# Designing a minibinder against a Ruminococcus dockerin

The target is a dockerin domain-containing protein from Ruminococcus sp., and the sequence used may be just one domain of it. Its binding site is mostly helical and spans two stretches, V35 to M48 and L69 to L82, where hydrophobic side chains lie among lysines and other polar residues.

Target sequence: MKLVGGSGENPDNPDNPDIKPTLLGDVTLDGVVDVRDVTMLNQYIVKMTDFDDQQLANGDIIKDSKVDLKDLGQLKKYIIKLIDSLG

The starting design is a 91-residue minibinder that meets the site mainly with its first two helices.

Starting sequence: SDEEIIERAILIFADGVQQAEIVINIIKREDFDDDEKEELKSIVKALLEETMETMEAFKDKYKDKITDPEIKEKLEKLYEEIKELIKKVAG

Predicted structure:
Amino acid sequence: MKLVGGSGENPDNPDNPDIKPTLLGDVTLDGVVDVRDVTMLNQYIVKMTDFDDQQLANGDIIKDSKVDLKDLGQLKKYIIKLIDSLG
Amino acid sequence: SDEEIIERAILIFADGVQQAEIVINIIKREDFDDDEKEELKSIVKALLEETMETMEAFKDKYKDKITDPEIKEKLEKLYEEIKELIKKVAG
């Protein structure tokens, strides 16, 4: 298996500032935020899948122009009600 | 409902364990160069540590709602699996 996408210590996939999120956390682009988005974001972070510009925009929860472990942590916490909002 | 939230938490924690196991097995097969393996080890370790922290926070917040012994055992088993995986990736 070849590595795809960028994550970790040296994130290489900054999101496109011209593209606005349709729904923060919705990296599956299905209009809802749930456990399936956690799975896909995890796969992106471990470089097993890649994201297009809309997925990167939706995954940049911390709004630091990166999609990485910090965004995954926030998404998990939101879905299990440790925090009330993503944005 | 609290039951739905607890079910989501178990799914999320189990998914984190499964993804870490998959990546650790890939690292062992040496399908990537050494720099990629070290980067993946660092990412997996950070993922596992974040999952452990989230499990601890969840347990603290929902301790009075987690009453089913089977659910308690499942969460404990997942936590122990995470500790074992951190040892594997750190070694």

All structures and binding changes here come from computation, not from laboratory measurement. Each variant makes two substitutions in the binder and is compared with the running best, initially the starting design.

## 1. F58E and K61I

Engineered into the running best, F58E and K61I are predicted to loosen binding greatly. In helix 2, F58 rests against target I80 and L82, whereas glutamate reaches only I80. Isoleucine at 61 still touches L82 but cannot make lysine's hydrogen bond to the target K81 backbone. A charge on a hydrophobic patch and a lost hydrogen bond could both contribute.

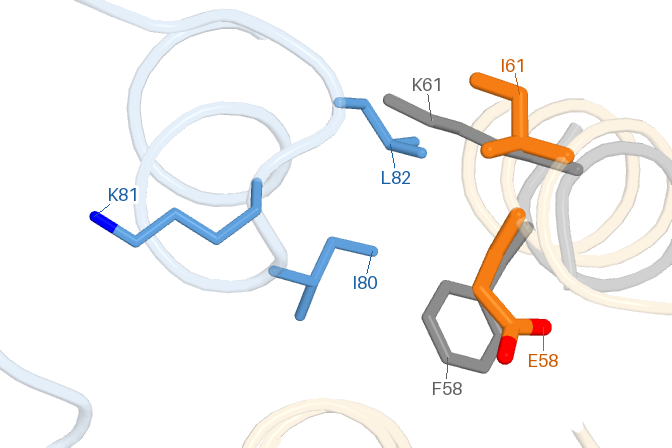
F58E and K61I beside target I80, K81 and L82, with old side chains in gray, new ones in orange and target residues in blue. Each close-up shows one of several predicted models, with close polar atoms joined by dashes; the description keeps to bonds found in a majority of the models.

## 2. F13L and F58N

With F13L and F58N, the binder is expected to bind far less avidly, and the prediction finds no reliable pose. Both phenylalanines normally contact target I80, from helices 1 and 2 respectively. Removing both rings probably leaves that hydrophobic side chain poorly covered.

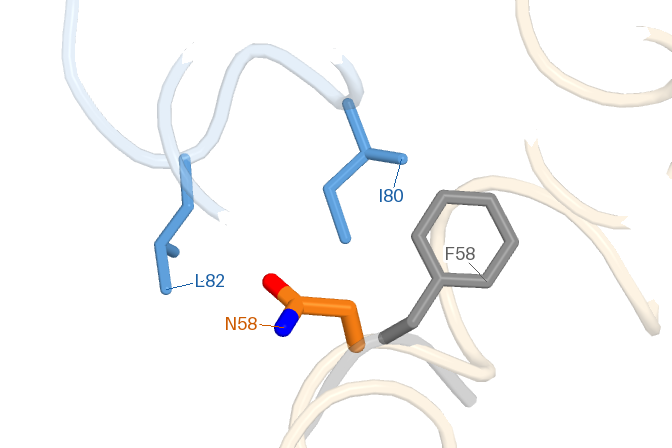
F58N with target I80 and L82.

## 3. I22Y and A57V

Predicted affinity following I22Y and A57V turns out essentially unchanged. Tyrosine in helix 1 reaches target M48, where I22 has no consistent contact, and valine in helix 2 settles against target L82, which alanine only grazes. Extra packing at these two ends of the site appears to add little.

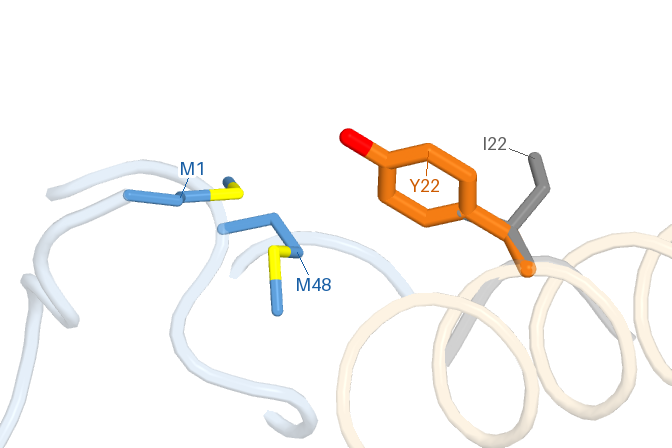
I22Y with target M1 and M48.

## 4. A46K and L47A

The modelled interface after A46K and L47A is plausibly less stable. L47, in helix 2, lies against target L69, and alanine barely reaches it. Lysine at 46 stays as marginal as the alanine it replaces, so lost hydrophobic contact at 47 is the likelier cause.

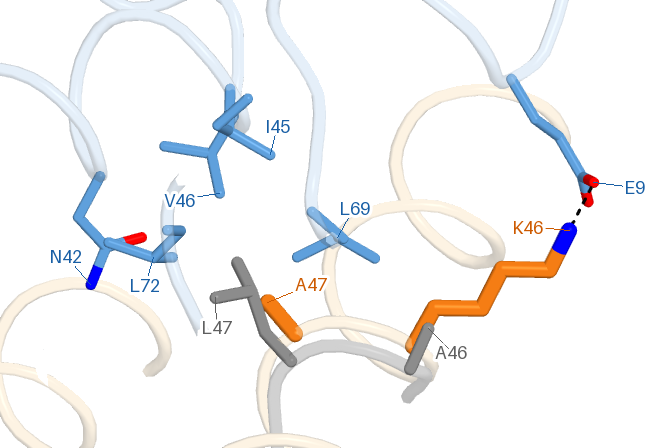
L47A and A46K with target residues including N42, V46, L69 and L72.

## 5. I5L and I26T

For predicted binding, I5L and I26T are neutral. Leucine, near the start of helix 1, keeps isoleucine's contacts with target I80 and K81. Threonine at 26 keeps target M1 but gives up M48, which binder V23 now touches. Neither position seems to need isoleucine specifically.

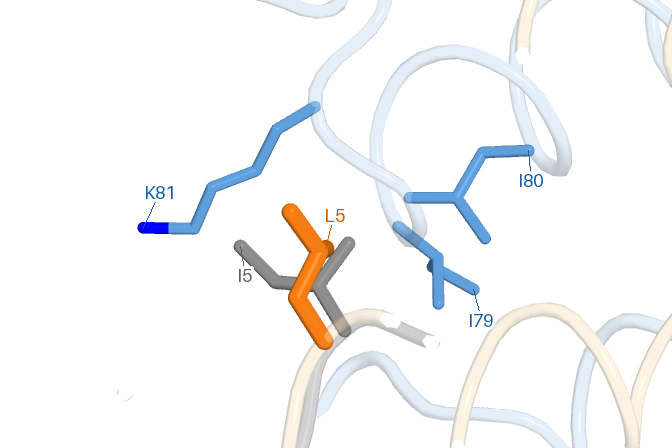
I5L with target I79, I80 and K81.

## 6. E50Q and G91N

The variant carrying E50Q and G91N has its predicted binding preserved. In helix 2, E50 forms a salt bridge with target K76. Glutamine replaces this with hydrogen bonds to K76 and the target L69 backbone, apparently an even trade here. Position 91, at the binder's C-terminus, makes no lasting contact either way.

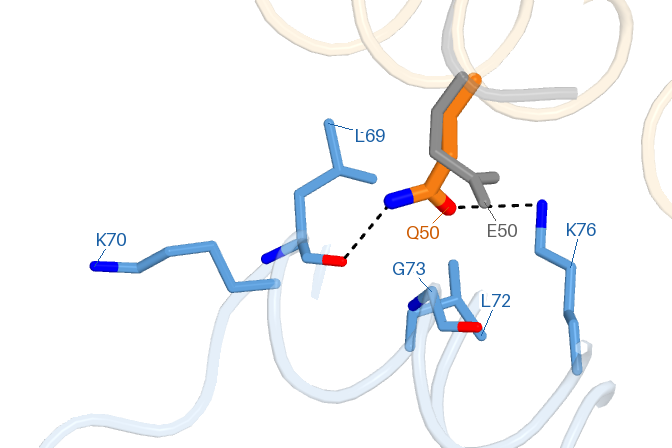
E50Q with target L69, G73 and K76.

## 7. I5A and A46I

Introducing I5A and A46I is expected to loosen binding sharply. Alanine at 5 still touches target K81 but loses I80, while isoleucine at 46 gains contact with target L69. Uncovering I80 is a plausible cause, although harm from the branched side chain at 46 cannot be excluded.

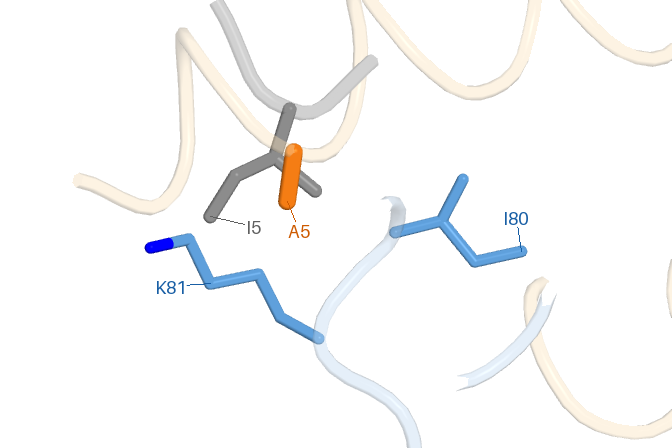
I5A with target I80 and K81.

## 8. Q19T and I26R

With Q19T and I26R, both in helix 1, the binder is predicted to bind more avidly, and this variant becomes the running best. Q19 contacts target N42, whereas threonine meets both N42 and V46, and binder D15 gains a hydrogen bond to the target T39 backbone. Arginine at 26 gives up target M1 and only brushes M48. Compact threonine may let the helix seat more snugly, but the two effects are not separated.

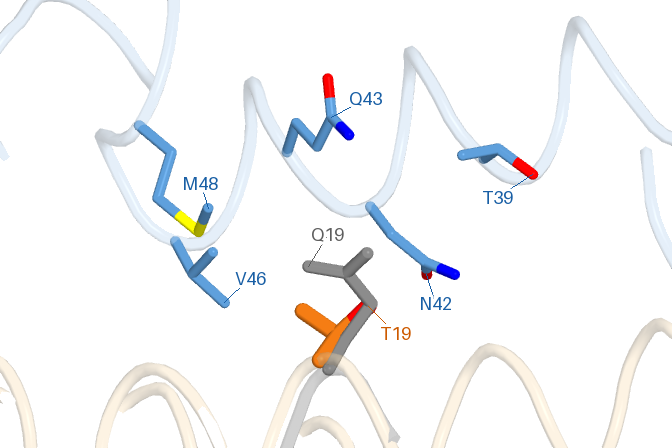
Q19T with target residues including T39, N42 and V46.

## 9. F32Y and A46H

Computed affinity following F32Y and A46H stays about level. In the binder's loop, tyrosine contacts target M1 and L3 in place of phenylalanine's K2 and L3. Histidine at 46 gains contact with target L69, suggesting that this position accepts some bulk without profiting from it.

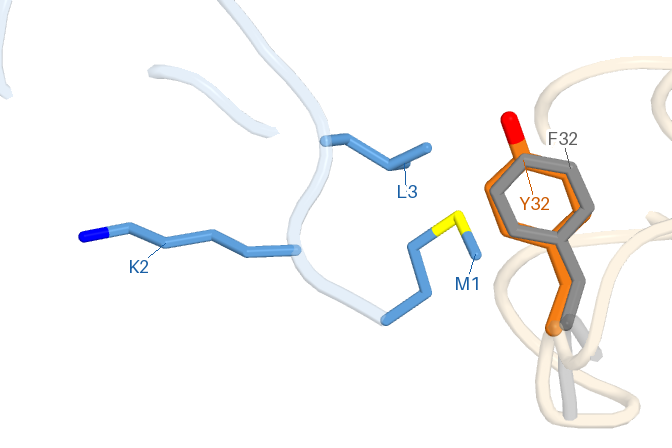
F32Y with target M1, K2 and L3.

## 10. I12R and D15E

The interface after I12R and D15E is predicted to be far less stable, with no dependable pose. In helix 1, I12 nestles among target V35, V38, K76 and I79, and D15 hydrogen-bonds to target T39 and N42. A long, positive arginine probably suits that largely hydrophobic spot beside a lysine poorly, and glutamate may overshoot aspartate's partners.

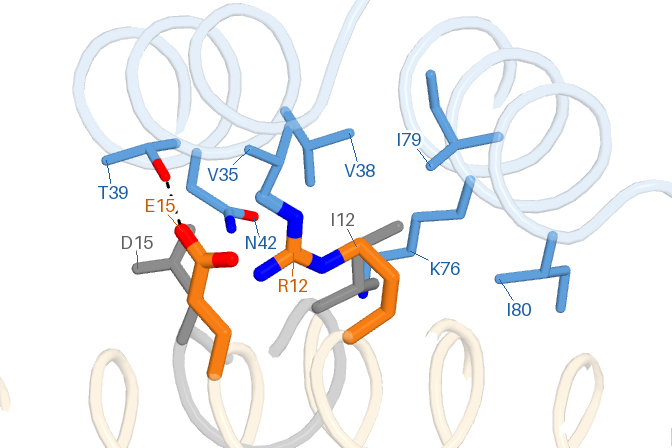
I12R and D15E with target V35, V38, T39, N42, K76 and I79.

## 11. V23T and E50Q

For predicted binding, V23T and E50Q are beneficial, and they join Q19T and I26R in the running best. Threonine in helix 1 keeps valine's contact with target V46. Q50 again trades the salt bridge for hydrogen bonds to target K76 and the L69 backbone, its amide supplying a donor that glutamate lacks. Binder T51 loses its own bond to K76. Since E50Q made no difference in variant 6, the gain may depend on V23T or on the changed background.

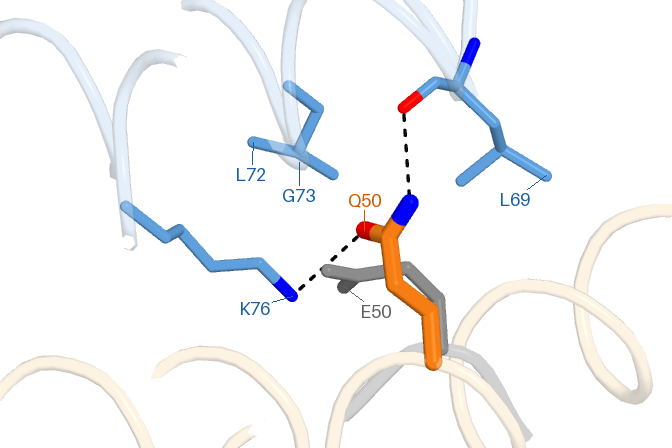
E50Q with target L69, L72, G73 and K76.

## 12. I12V and A57E

The I12V and A57E variant retains its predicted binding. Valine keeps target V38 and K76, loses V35 and I79, and picks up I80, so a smaller hydrophobic residue seems workable at 12. Glutamate at 57 adds a salt bridge to target K77 and contact with L82, which could offset a small cost.

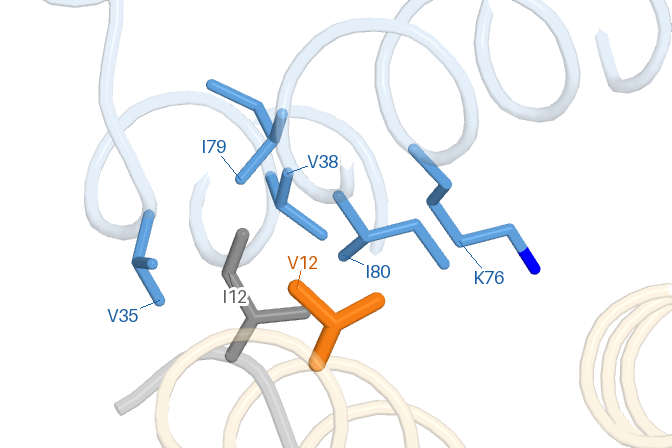
I12V with target V35, V38, K76, I79 and I80.

## 13. D33S and A57E

Built into the running best, D33S and A57E are predicted to preserve binding. Loop position 33 has no regular target contact before or after. E57 again pairs with target K77 and touches L82, yet brings no net gain, perhaps because a salt bridge at the edge of the site competes with water.

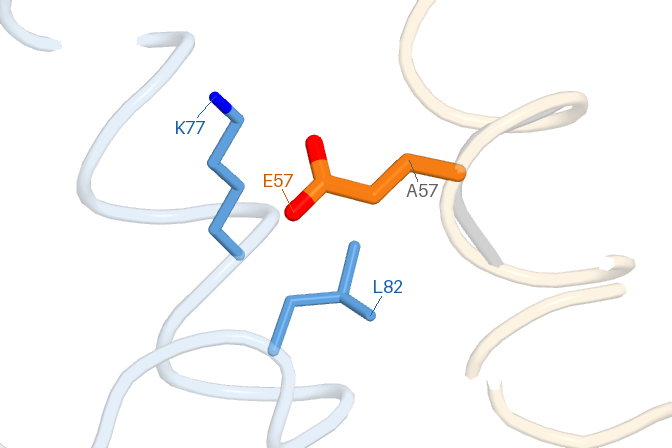
A57E with target K77 and L82, the old binder superimposed on the new pose.

## 14. A57E and Y62W

With A57E and Y62W, the binder is expected to bind much as before. The salt bridge to target K77 recurs, this time without packing against L82. Tryptophan in helix 2 only skims target I80 and K81, as tyrosine does, so its larger ring appears to go unused.

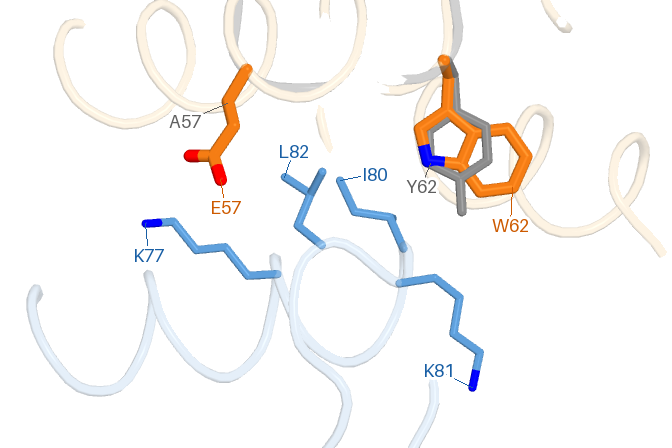
A57E and Y62W with target K77, I80, K81 and L82, the old binder superimposed on the new pose.

## 15. E39A and F58G

Predicted affinity following E39A and F58G turns out lower. Alanine removes the salt bridge from helix 2 to target K47. Glycine at 58 loses target I80 and scarcely touches L82, and binder A9 and F13 also lose I80. Weaker packing there, the missing charge pair and glycine's poor helix propensity may each play a part.

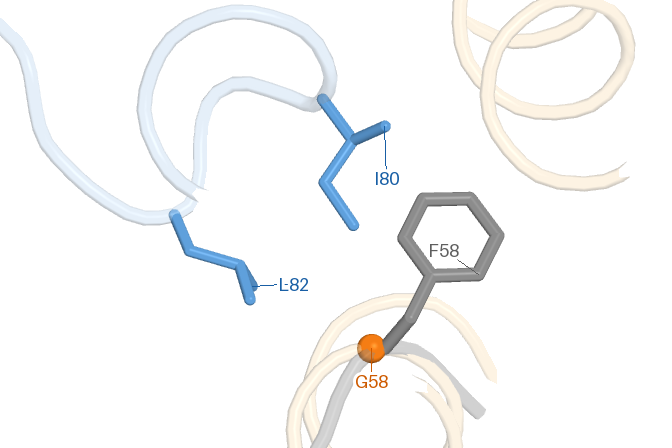
F58G with target I80 and L82.

## 16. I5T and D15S

The modelled interface after I5T and D15S is plausibly as stable as before. Threonine keeps target I80 and K81, which alanine at 5 did not fully manage. Serine retains hydrogen bonds to target T39 and N42, though it loses the T39 packing and backbone bond. Position 15 thus appears not to require a charge.

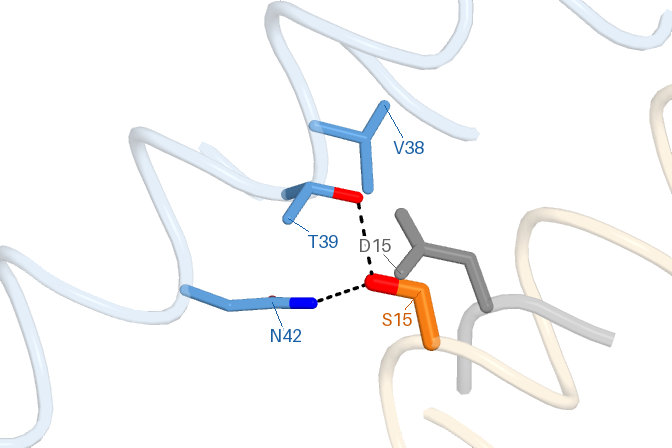
D15S with target V38, T39 and N42.

## 17. I5T and L47F

For computed binding, I5T and L47F are neutral. T5 again holds target I80 and K81. Phenylalanine extends leucine's contact with target L69 to N42, V46 and L72. Meanwhile binder R8 and D15 lose hydrogen bonds to the target backbone and F13 loses I80, which may cancel the added packing.

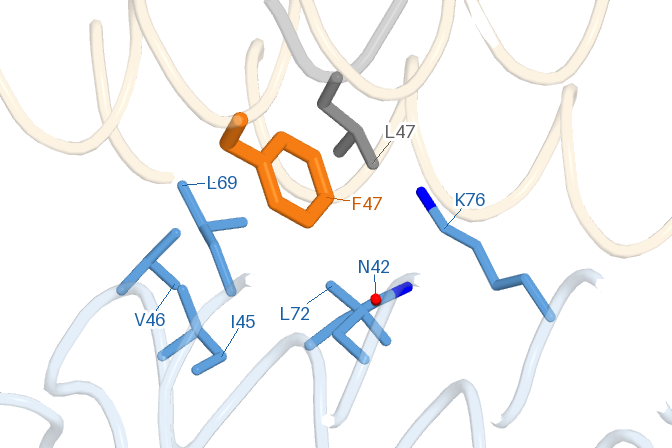
L47F with target N42, V46, L69 and L72.

## 18. Q50K and Y62F

The variant with Q50K and Y62F shows diminished predicted binding. Lysine loses glutamine's hydrogen bonds to target L69 and K76 and touches only G73, while binder L47 loses L69. Position 62 remains marginal. A positive charge near K76 is the likelier problem, as both glutamate and glutamine at 50 can engage that lysine.

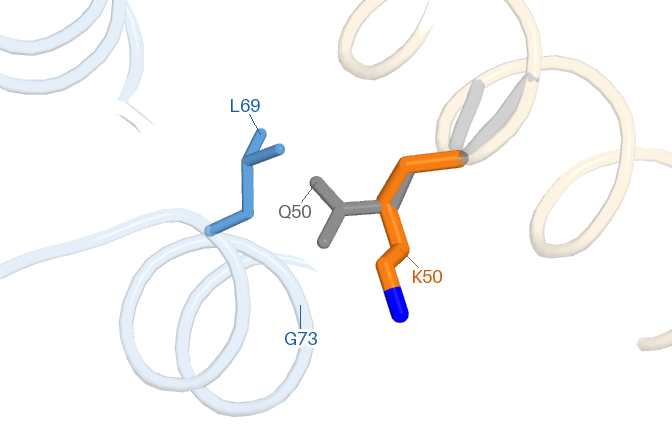
Q50K with target L69 and G73, the old binder superimposed on the new pose.

## 19. I43F and F58Y

Placed in the running best, I43F and F58Y are predicted to loosen binding substantially. In helix 2, phenylalanine at 43 keeps target V46 but trades I45 for K47, and tyrosine at 58 keeps target I80 but loses L82. Binder A9, F13 and T23 also lose contacts, suggesting that one or both larger side chains disturb how the helices sit.

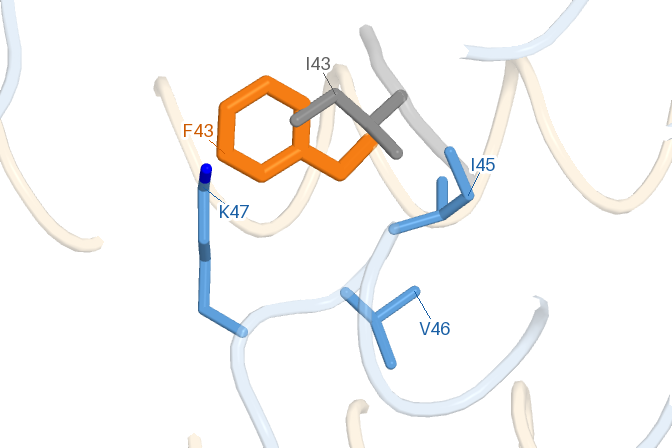
I43F with target I45, V46 and K47.

## The final design

The best design is variant 11, carrying Q19T, V23T, I26R and E50Q. It is predicted to bind far better than the starting design, with a confidently modelled interface.

Final sequence: SDEEIIERAILIFADGVQTAEITINRIKREDFDDDEKEELKSIVKALLEQTMETMEAFKDKYKDKITDPEIKEKLEKLYEEIKELIKKVAG

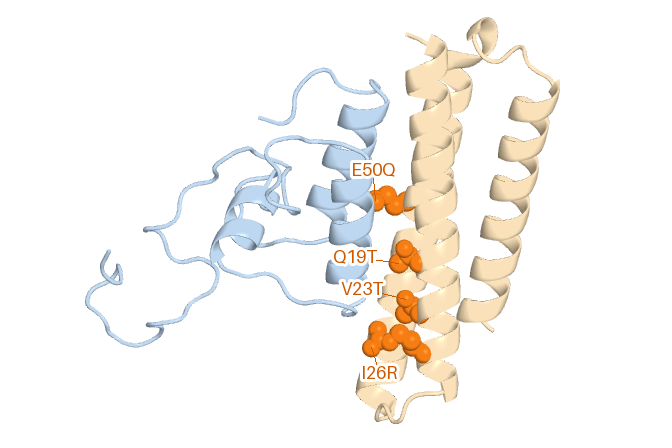
The final complex, with the target in pale blue, the binder in pale orange and side chains that differ from the start as orange spheres.

## What this target wants

The predictions favor hydrophobic cover around target I79, I80 and L82, supplied by binder positions 5, 9, 12, 13 and 58. Position 5 accepts isoleucine, leucine or threonine, and 12 accepts isoleucine or valine. Phenylalanine looks safest at 58: every variant replacing it fares worse, although each carries a second substitution. Toward target I45, V46 and L69, the predictions support isoleucine at 43 and leucine or phenylalanine at 47.

The favored polar arrangement has aspartate or serine at 15 facing target T39 and N42, threonines at 19 and 23 against V46, and glutamine at 50 linking K76 to the L69 backbone. Binder R8 and K61 hydrogen-bond to the target backbone, and E39 pairs with target K47.

The changes to avoid, all inferred from paired substitutions, are alanine at 5 or 47, positive charge at 12 or 50, and a bulky ring at 43. Additional contacts from positions 22, 46 and 57 bring no predicted gain.